Designing a nanobody against a bacterial RelE/ParE toxin

The target is a bacterial toxin of the RelE/ParE family, part of a type II toxin-antitoxin system. The binding site lies mainly across two helices and extends to a neighboring strand. The binder is a nanobody whose three loops, CDR1, CDR2 and CDR3, face this surface. All structures and effects on binding described here come from computation, not from experiment.

Target sequence: MTYRVQIQPPAAEDLDAAYRWIAERSPGSAARWLDGASRAIQTLSRFPERCPLAPEHDAFQEVIRQLLYGDYRVLFTVDGSQVRVLHVRHGARRYLTPEYSSLSDA

Starting nanobody: EVQLQASGGGLVQAGGSLRLSCAASRSISDFLYMGWYRQAPGKQRELVASIGLGGGTDYPDSVKGRFAISRDNAENTVYLQMNSLKPEDTAVYYCNTIALGSGDFWGQGTQVTVSS

In silico complex, binder last:
């Protein structure tokens, strides 16, 4: 089964921010990073439930999975035949909680 | 496969404006990145503007405040508005994209020449 992978607005903003942070040091590295992230995210079109539950699952009481890409975590949920990419966060950042953040409802 | 067509270059006097267009062969609504680069003779290619999927833009100091990138998803086109042009902006301008799952793609260049 092939899932439709959709990047939600918060995740799109996360990708933009990560790109800019890397680009300040090396524009070439930022482009390579984004290309790799794009390819990794697209792998979620097949067998997305192979990815383990994210720590955020417990805090939000929602089925939230994570895909690891280098030092980043791609947070997503599976909804029918769709994979909704909710956030892309650096692994050193604290986990999201309802007190400080909300997940995308789109 | 994505094909990109850059256009809108030309000869302009210093202080003038040009608008470059980069038309894509398919929908750009899921492009993670679209960027404009330039290369002058004897110099390395450099980024002059980028726009991400979330709408975030980035510019080097040399063009900040003078150049503006935008995207028009209905026309599958990304624009570079270049104002207050200087002779040092003379270069071949290239557009580039990173499409979800497909890799990066480059358009052919368009020549911009700014006369003093």

Residues are numbered sequentially along each chain, not by an antibody numbering scheme. Each candidate is one edit to the running best, which is initially the starting nanobody.

What does L53->V do in CDR2, where the leucine packs against target I7 and A12 and its backbone hydrogen-bonds to target D16? The edit is predicted to destabilize the complex, and no reliable pose emerges. Valine is shorter and branches next to the backbone, so it may fail to reach the same hydrophobic patch.

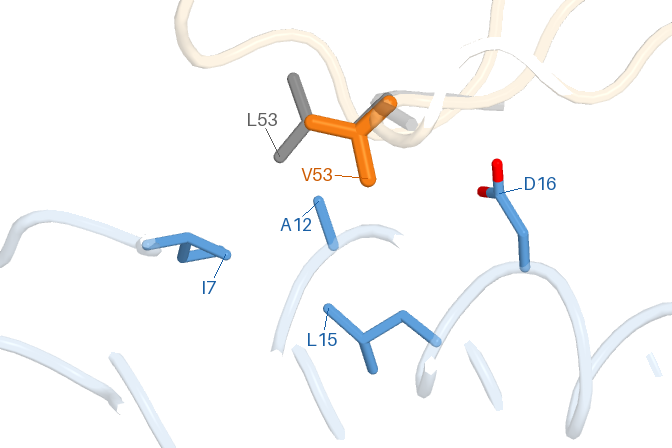
L53->V near target I7, A12, L15 and D16, with the old side chain gray, the new one orange and target residues blue. In every panel, a dashed line is a polar contact in that particular model; a bond that most other predictions lack is treated as absent in the text.

How does L53->M fare against the same I7, A12 and D16? It is predicted to be neutral, so leucine stays. Methionine keeps all these contacts, although a backbone hydrogen bond from binder A99 to target S38 disappears. Its flexible, nonpolar chain seems an adequate substitute.

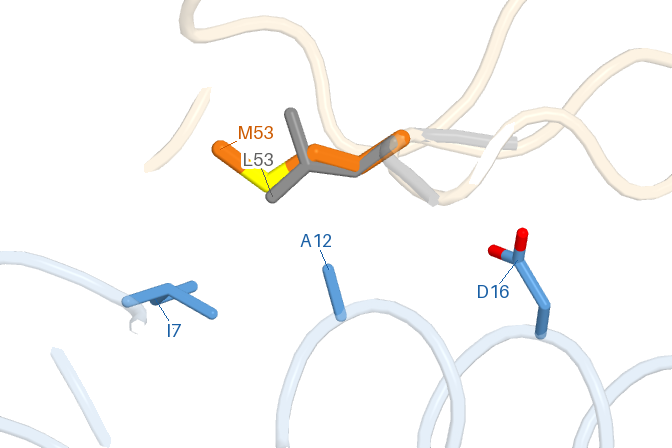
L53->M with target I7, A12 and D16.

Nearby, binder G55 is part of a run of CDR2 residues whose backbones hydrogen-bond to target D16. What follows from G55->T? Predicted affinity is lower, and the binder's placement becomes uncertain. Threonine's branch close to the backbone may disfavor the turn that wraps around the aspartate.

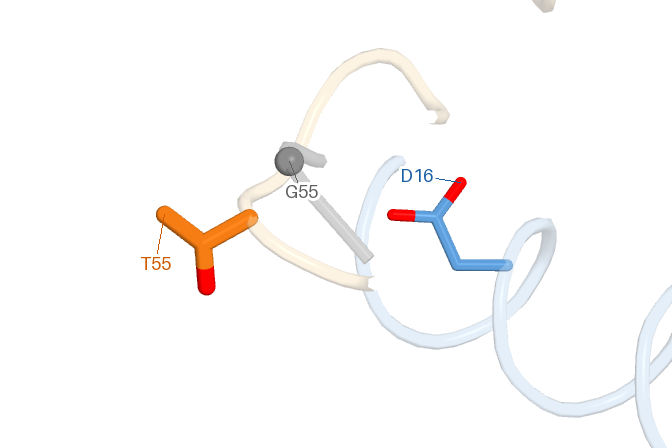
G55->T with target D16.

In CDR3, D104 only grazes target D35. What is the effect of D104->N? It is expected to enhance affinity and enters the running best. The asparagine makes no consistent contact with the target, so the gain may come from removing a negative charge near another one.

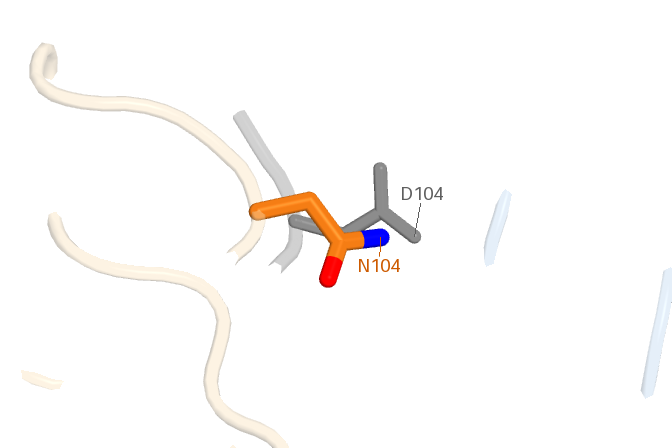
D104->N, with no target residue near enough to be drawn.

What about L32->P, at a CDR1 leucine that rests against target L34 and S38? It is predicted to be strongly deleterious, leaving no dependable pose. Proline probably both gives up hydrophobic packing and forces the loop into a different shape.

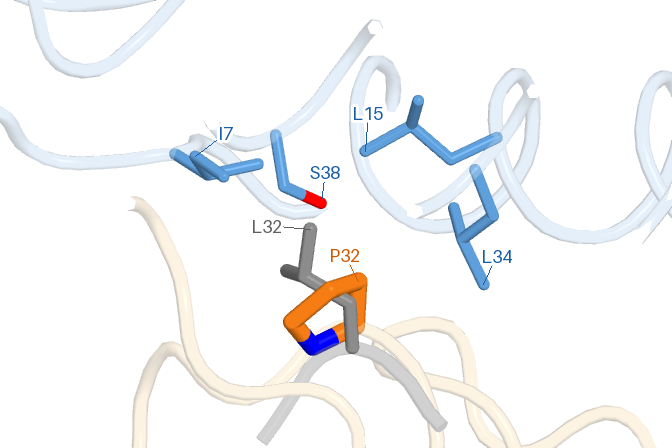
L32->P with target I7, L15, L34 and S38.

Binder I98, in CDR3, lies against target L34 and D35. How does I98->R change things? The edit is expected to reduce affinity. Arginine forms a salt bridge with D35 and packs against target A31, but the contact with L34 is gone. An exposed ion pair apparently does not repay the loss of nonpolar packing.

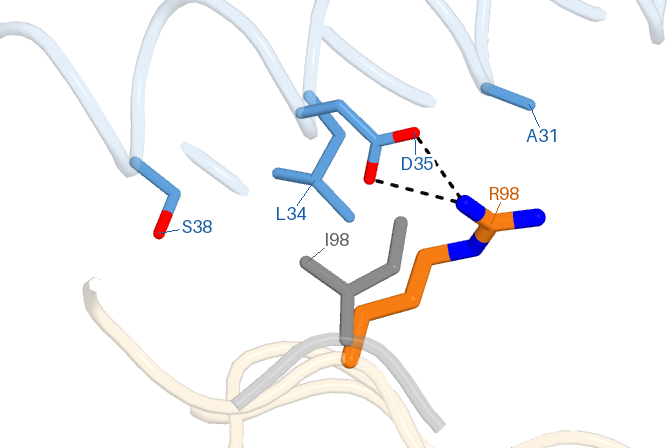
I98->R with target A31, L34, D35 and S38.

CDR1's Y33 packs against target Y19 and L34. What happens when Y33->F removes its hydroxyl? This is predicted to stabilize the complex and is carried forward. Phenylalanine touches the same residues, so the contacts alone do not explain the gain. Possibly the hydroxyl was shielded from water without a good hydrogen-bond partner.

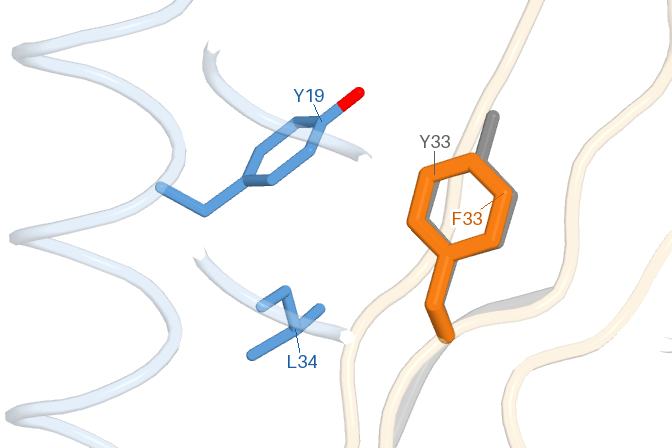
Y33->F with target Y19 and L34.

At the end of CDR2, D58 makes only glancing contact with target R20 and A23. What does D58->M bring? Predicted affinity is higher, and the running best now carries D104->N/Y33->F/D58->M. Methionine lies along target R20, A23 and E24. Arginine and glutamate have nonpolar stems beneath their charged tips, and these probably join the alanine in offering it a packing surface. Removing a negative charge near E24 may also help.

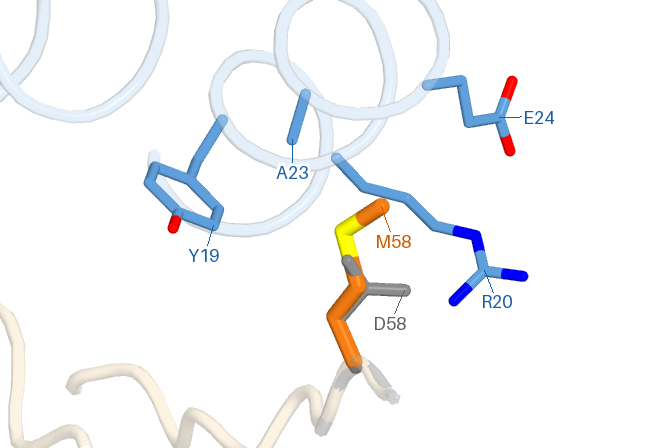
D58->M with target Y19, R20, A23 and E24.

How does G55->P affect the position whose backbone bonds to target D16? It is predicted to destabilize the complex severely. The hydrogen bond is lost, and proline merely brushes target E13 and D16. Proline has no backbone NH to donate, and its ring probably strains the turn too.

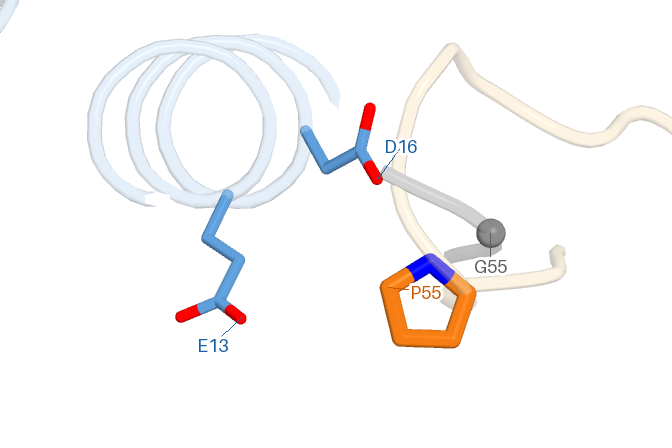
G55->P with target E13 and D16.

Binder G56 also bonds to target D16 through its backbone. What comes of G56->M? Predicted affinity is essentially unchanged, and glycine is retained. Methionine preserves the bond and adds packing against D16 and target R20, while binder M58 trades target E24 for Y19. There seems to be room for this side chain, but little to gain from it.

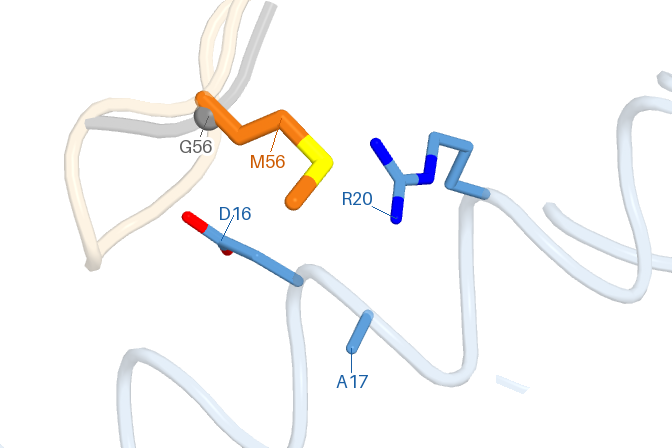
G56->M with target D16, A17 and R20.

And G54->R, at another glycine whose backbone bonds to target D16? A large drop in affinity is predicted, with no trustworthy pose. This position may lie too close to the helix for a bulky side chain, or need a backbone shape that glycine adopts most easily.

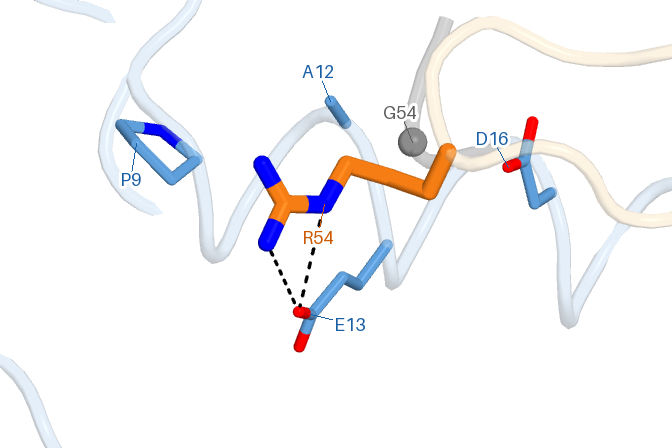
G54->R with target P9, A12, E13 and D16.

What does the same substitution do one residue along, as G55->R, again at a backbone bond to target D16? It is predicted to be neutral and is not adopted. The bond survives, and the side chain adds no contact. Size alone therefore seems not to explain the threonine and proline results: arginine keeps its NH and has no branch beside the backbone.

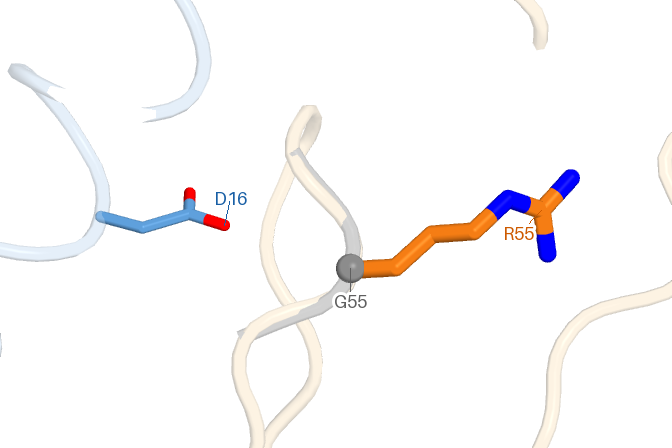
G55->R with target D16.

Binder G52, at the entrance to this turn, has only slight contact with target D16. What is the result of G52->Y? It is expected to reduce affinity sharply, and the model cannot place the binder with confidence. The ring probably needs space that the closely approaching target helix already occupies.

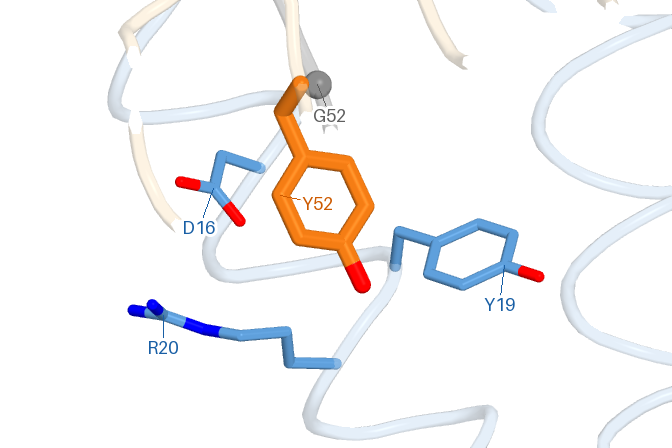
G52->Y with target D16, Y19 and R20.

In CDR3, L100 nestles against target I7, S38 and I41. How does L100->T perform? Predicted affinity is much lower. Threonine retains only a faint contact with S38, and binder M58 loses its packing against target E24. A short, polar side chain seems unable to fill the hydrophobic space between strand and helix.

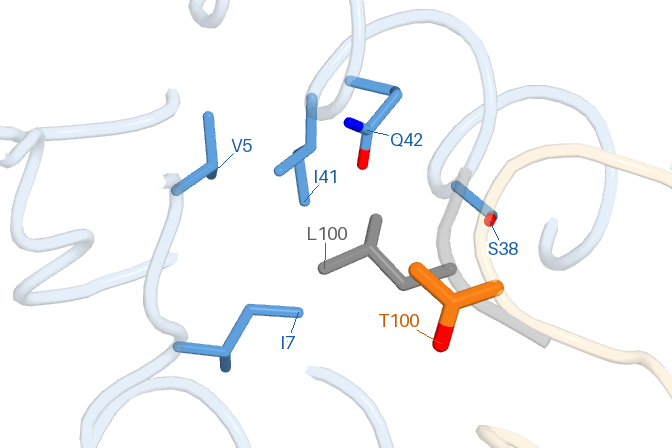
L100->T with target V5, I7, S38, I41 and Q42.

Its neighbor G101 only skims target S38 and Q42 in the running best. What does G101->L do? The edit is predicted to be highly deleterious. Leucine reaches target V5 and its backbone bonds to Q42, while binder M58 loses contact with target R20. The new contacts do not account for the decline, which may reflect strain in the loop or a shifted binder.

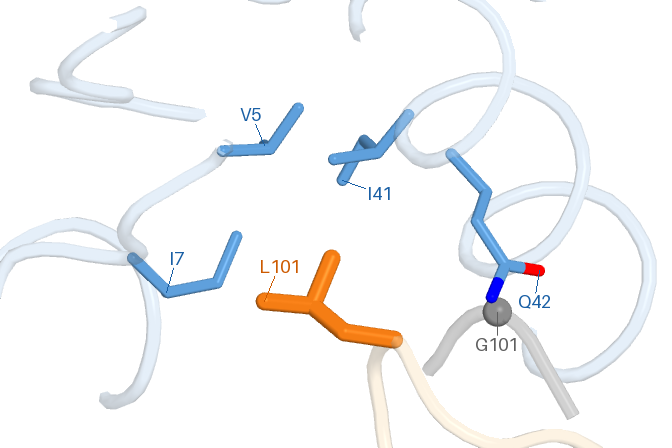
G101->L with target V5, I7, I41 and Q42.

Binder N104 at most brushes target D35. What is the effect of N104->Y? It is predicted to destabilize the complex greatly. Tyrosine only grazes target R39, while binder M58 loses target R20 and binder L100 loses target I41. Losses so far apart suggest that the bulky ring disturbs how the whole nanobody sits.

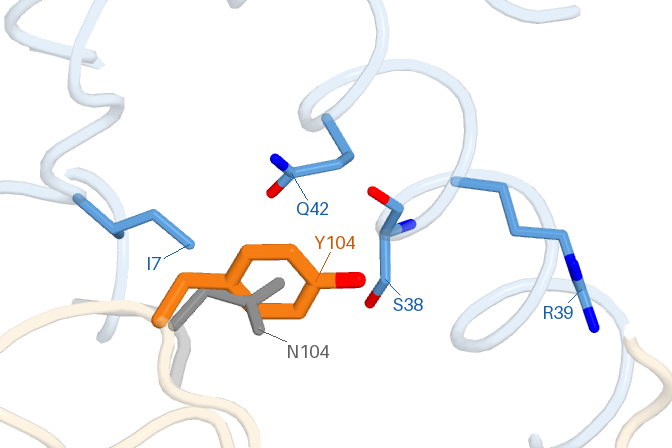
N104->Y, with the old binder overlaid on the new pose, near target I7, S38, R39 and Q42.

What about L53->F, at the leucine that meets target I7 and A12 and bonds to D16? Predicted affinity falls steeply. All these contacts persist, so they offer no explanation. Taken with valine and methionine, the result suggests a space that suits a medium-sized aliphatic chain and fits a rigid ring poorly.

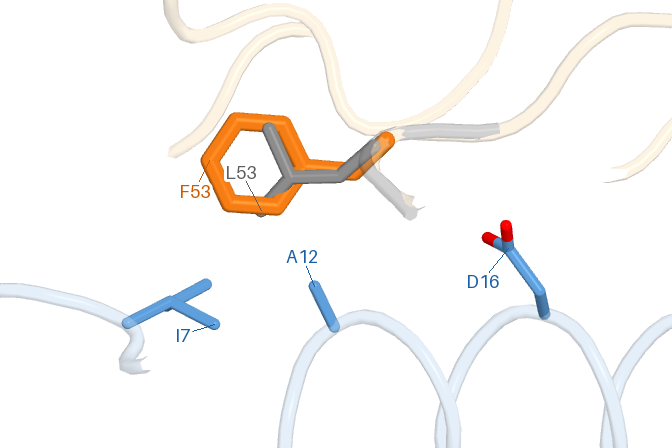
L53->F with target I7, A12 and D16.

How does G52->V fare, at the glycine that lightly touches target D16? It is expected to reduce affinity by a wide margin. Valine packs against target D16 and Y19, and new hydrogen bonds join binder S50 to Y19 and the backbone of binder G101 to target Q42. However, binder L53 loses target I7, and both L53 and G54 lose their backbone bonds to D16. As with tyrosine, added bulk probably pushes the turn out of position.

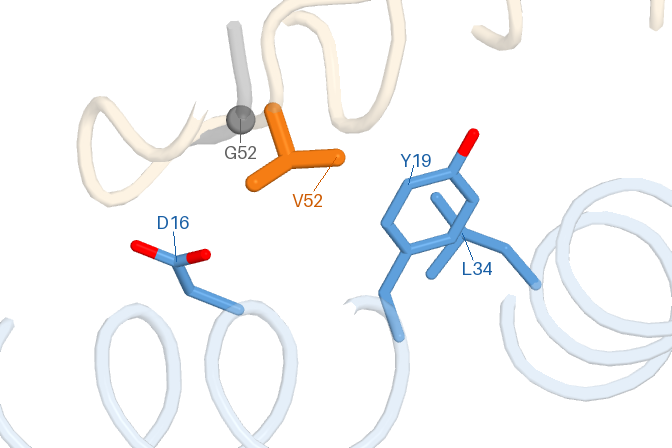
G52->V with target D16, Y19 and L34.

The best design overall carries Y33->F/D58->M/D104->N. Its predicted affinity is much higher than that of the starting nanobody, and its interface is modelled with confidence.

Final nanobody: EVQLQASGGGLVQAGGSLRLSCAASRSISDFLFMGWYRQAPGKQRELVASIGLGGGTMYPDSVKGRFAISRDNAENTVYLQMNSLKPEDTAVYYCNTIALGSGNFWGQGTQVTVSS

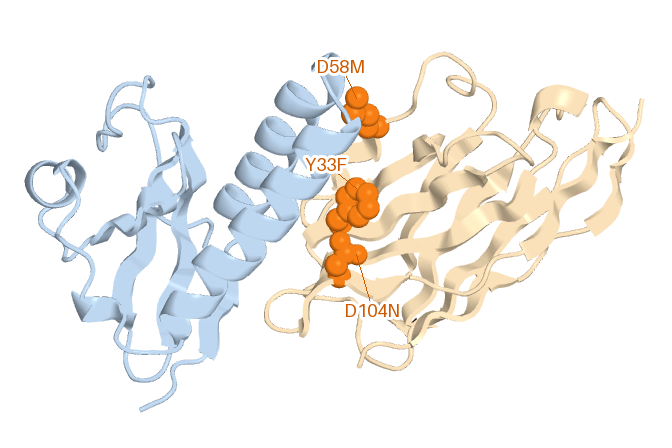
The final complex, with the target pale blue, the binder pale orange and side chains that differ from the start shown as orange spheres.

The predictions favor a binder that cups target D16 with backbone hydrogen bonds, here from binder residues 53 to 56. Glycine is preferred over the replacements tried at binder positions 52 and 54. Position 55 tolerates arginine but not threonine or proline, and position 56 tolerates methionine, neither with a predicted gain.

Around this polar anchor, the predictions favor well-fitted nonpolar side chains. Binder L32 covers target I7, L15, L34 and S38, and F33 meets target Y19 and L34. Leucine or methionine at binder position 53 suits target I7 and A12. Binder I98 rests on target L34 and D35, L100 fills the space by target I7, S38 and I41, and M58 extends the interface over target R20, A23 and E24. At the rim, they favor keeping binder G101 and placing a small, uncharged residue such as asparagine at 104.

The changes to avoid, by these predictions, are proline at binder positions 32 and 55, valine or phenylalanine at 53, a short polar residue at 100, and added bulk at 52, 54, 101 or 104. Trading the hydrophobic packing of I98 for a salt bridge is also disfavored. New contacts appear to help only when the turn around target D16 and the existing packing stay in place.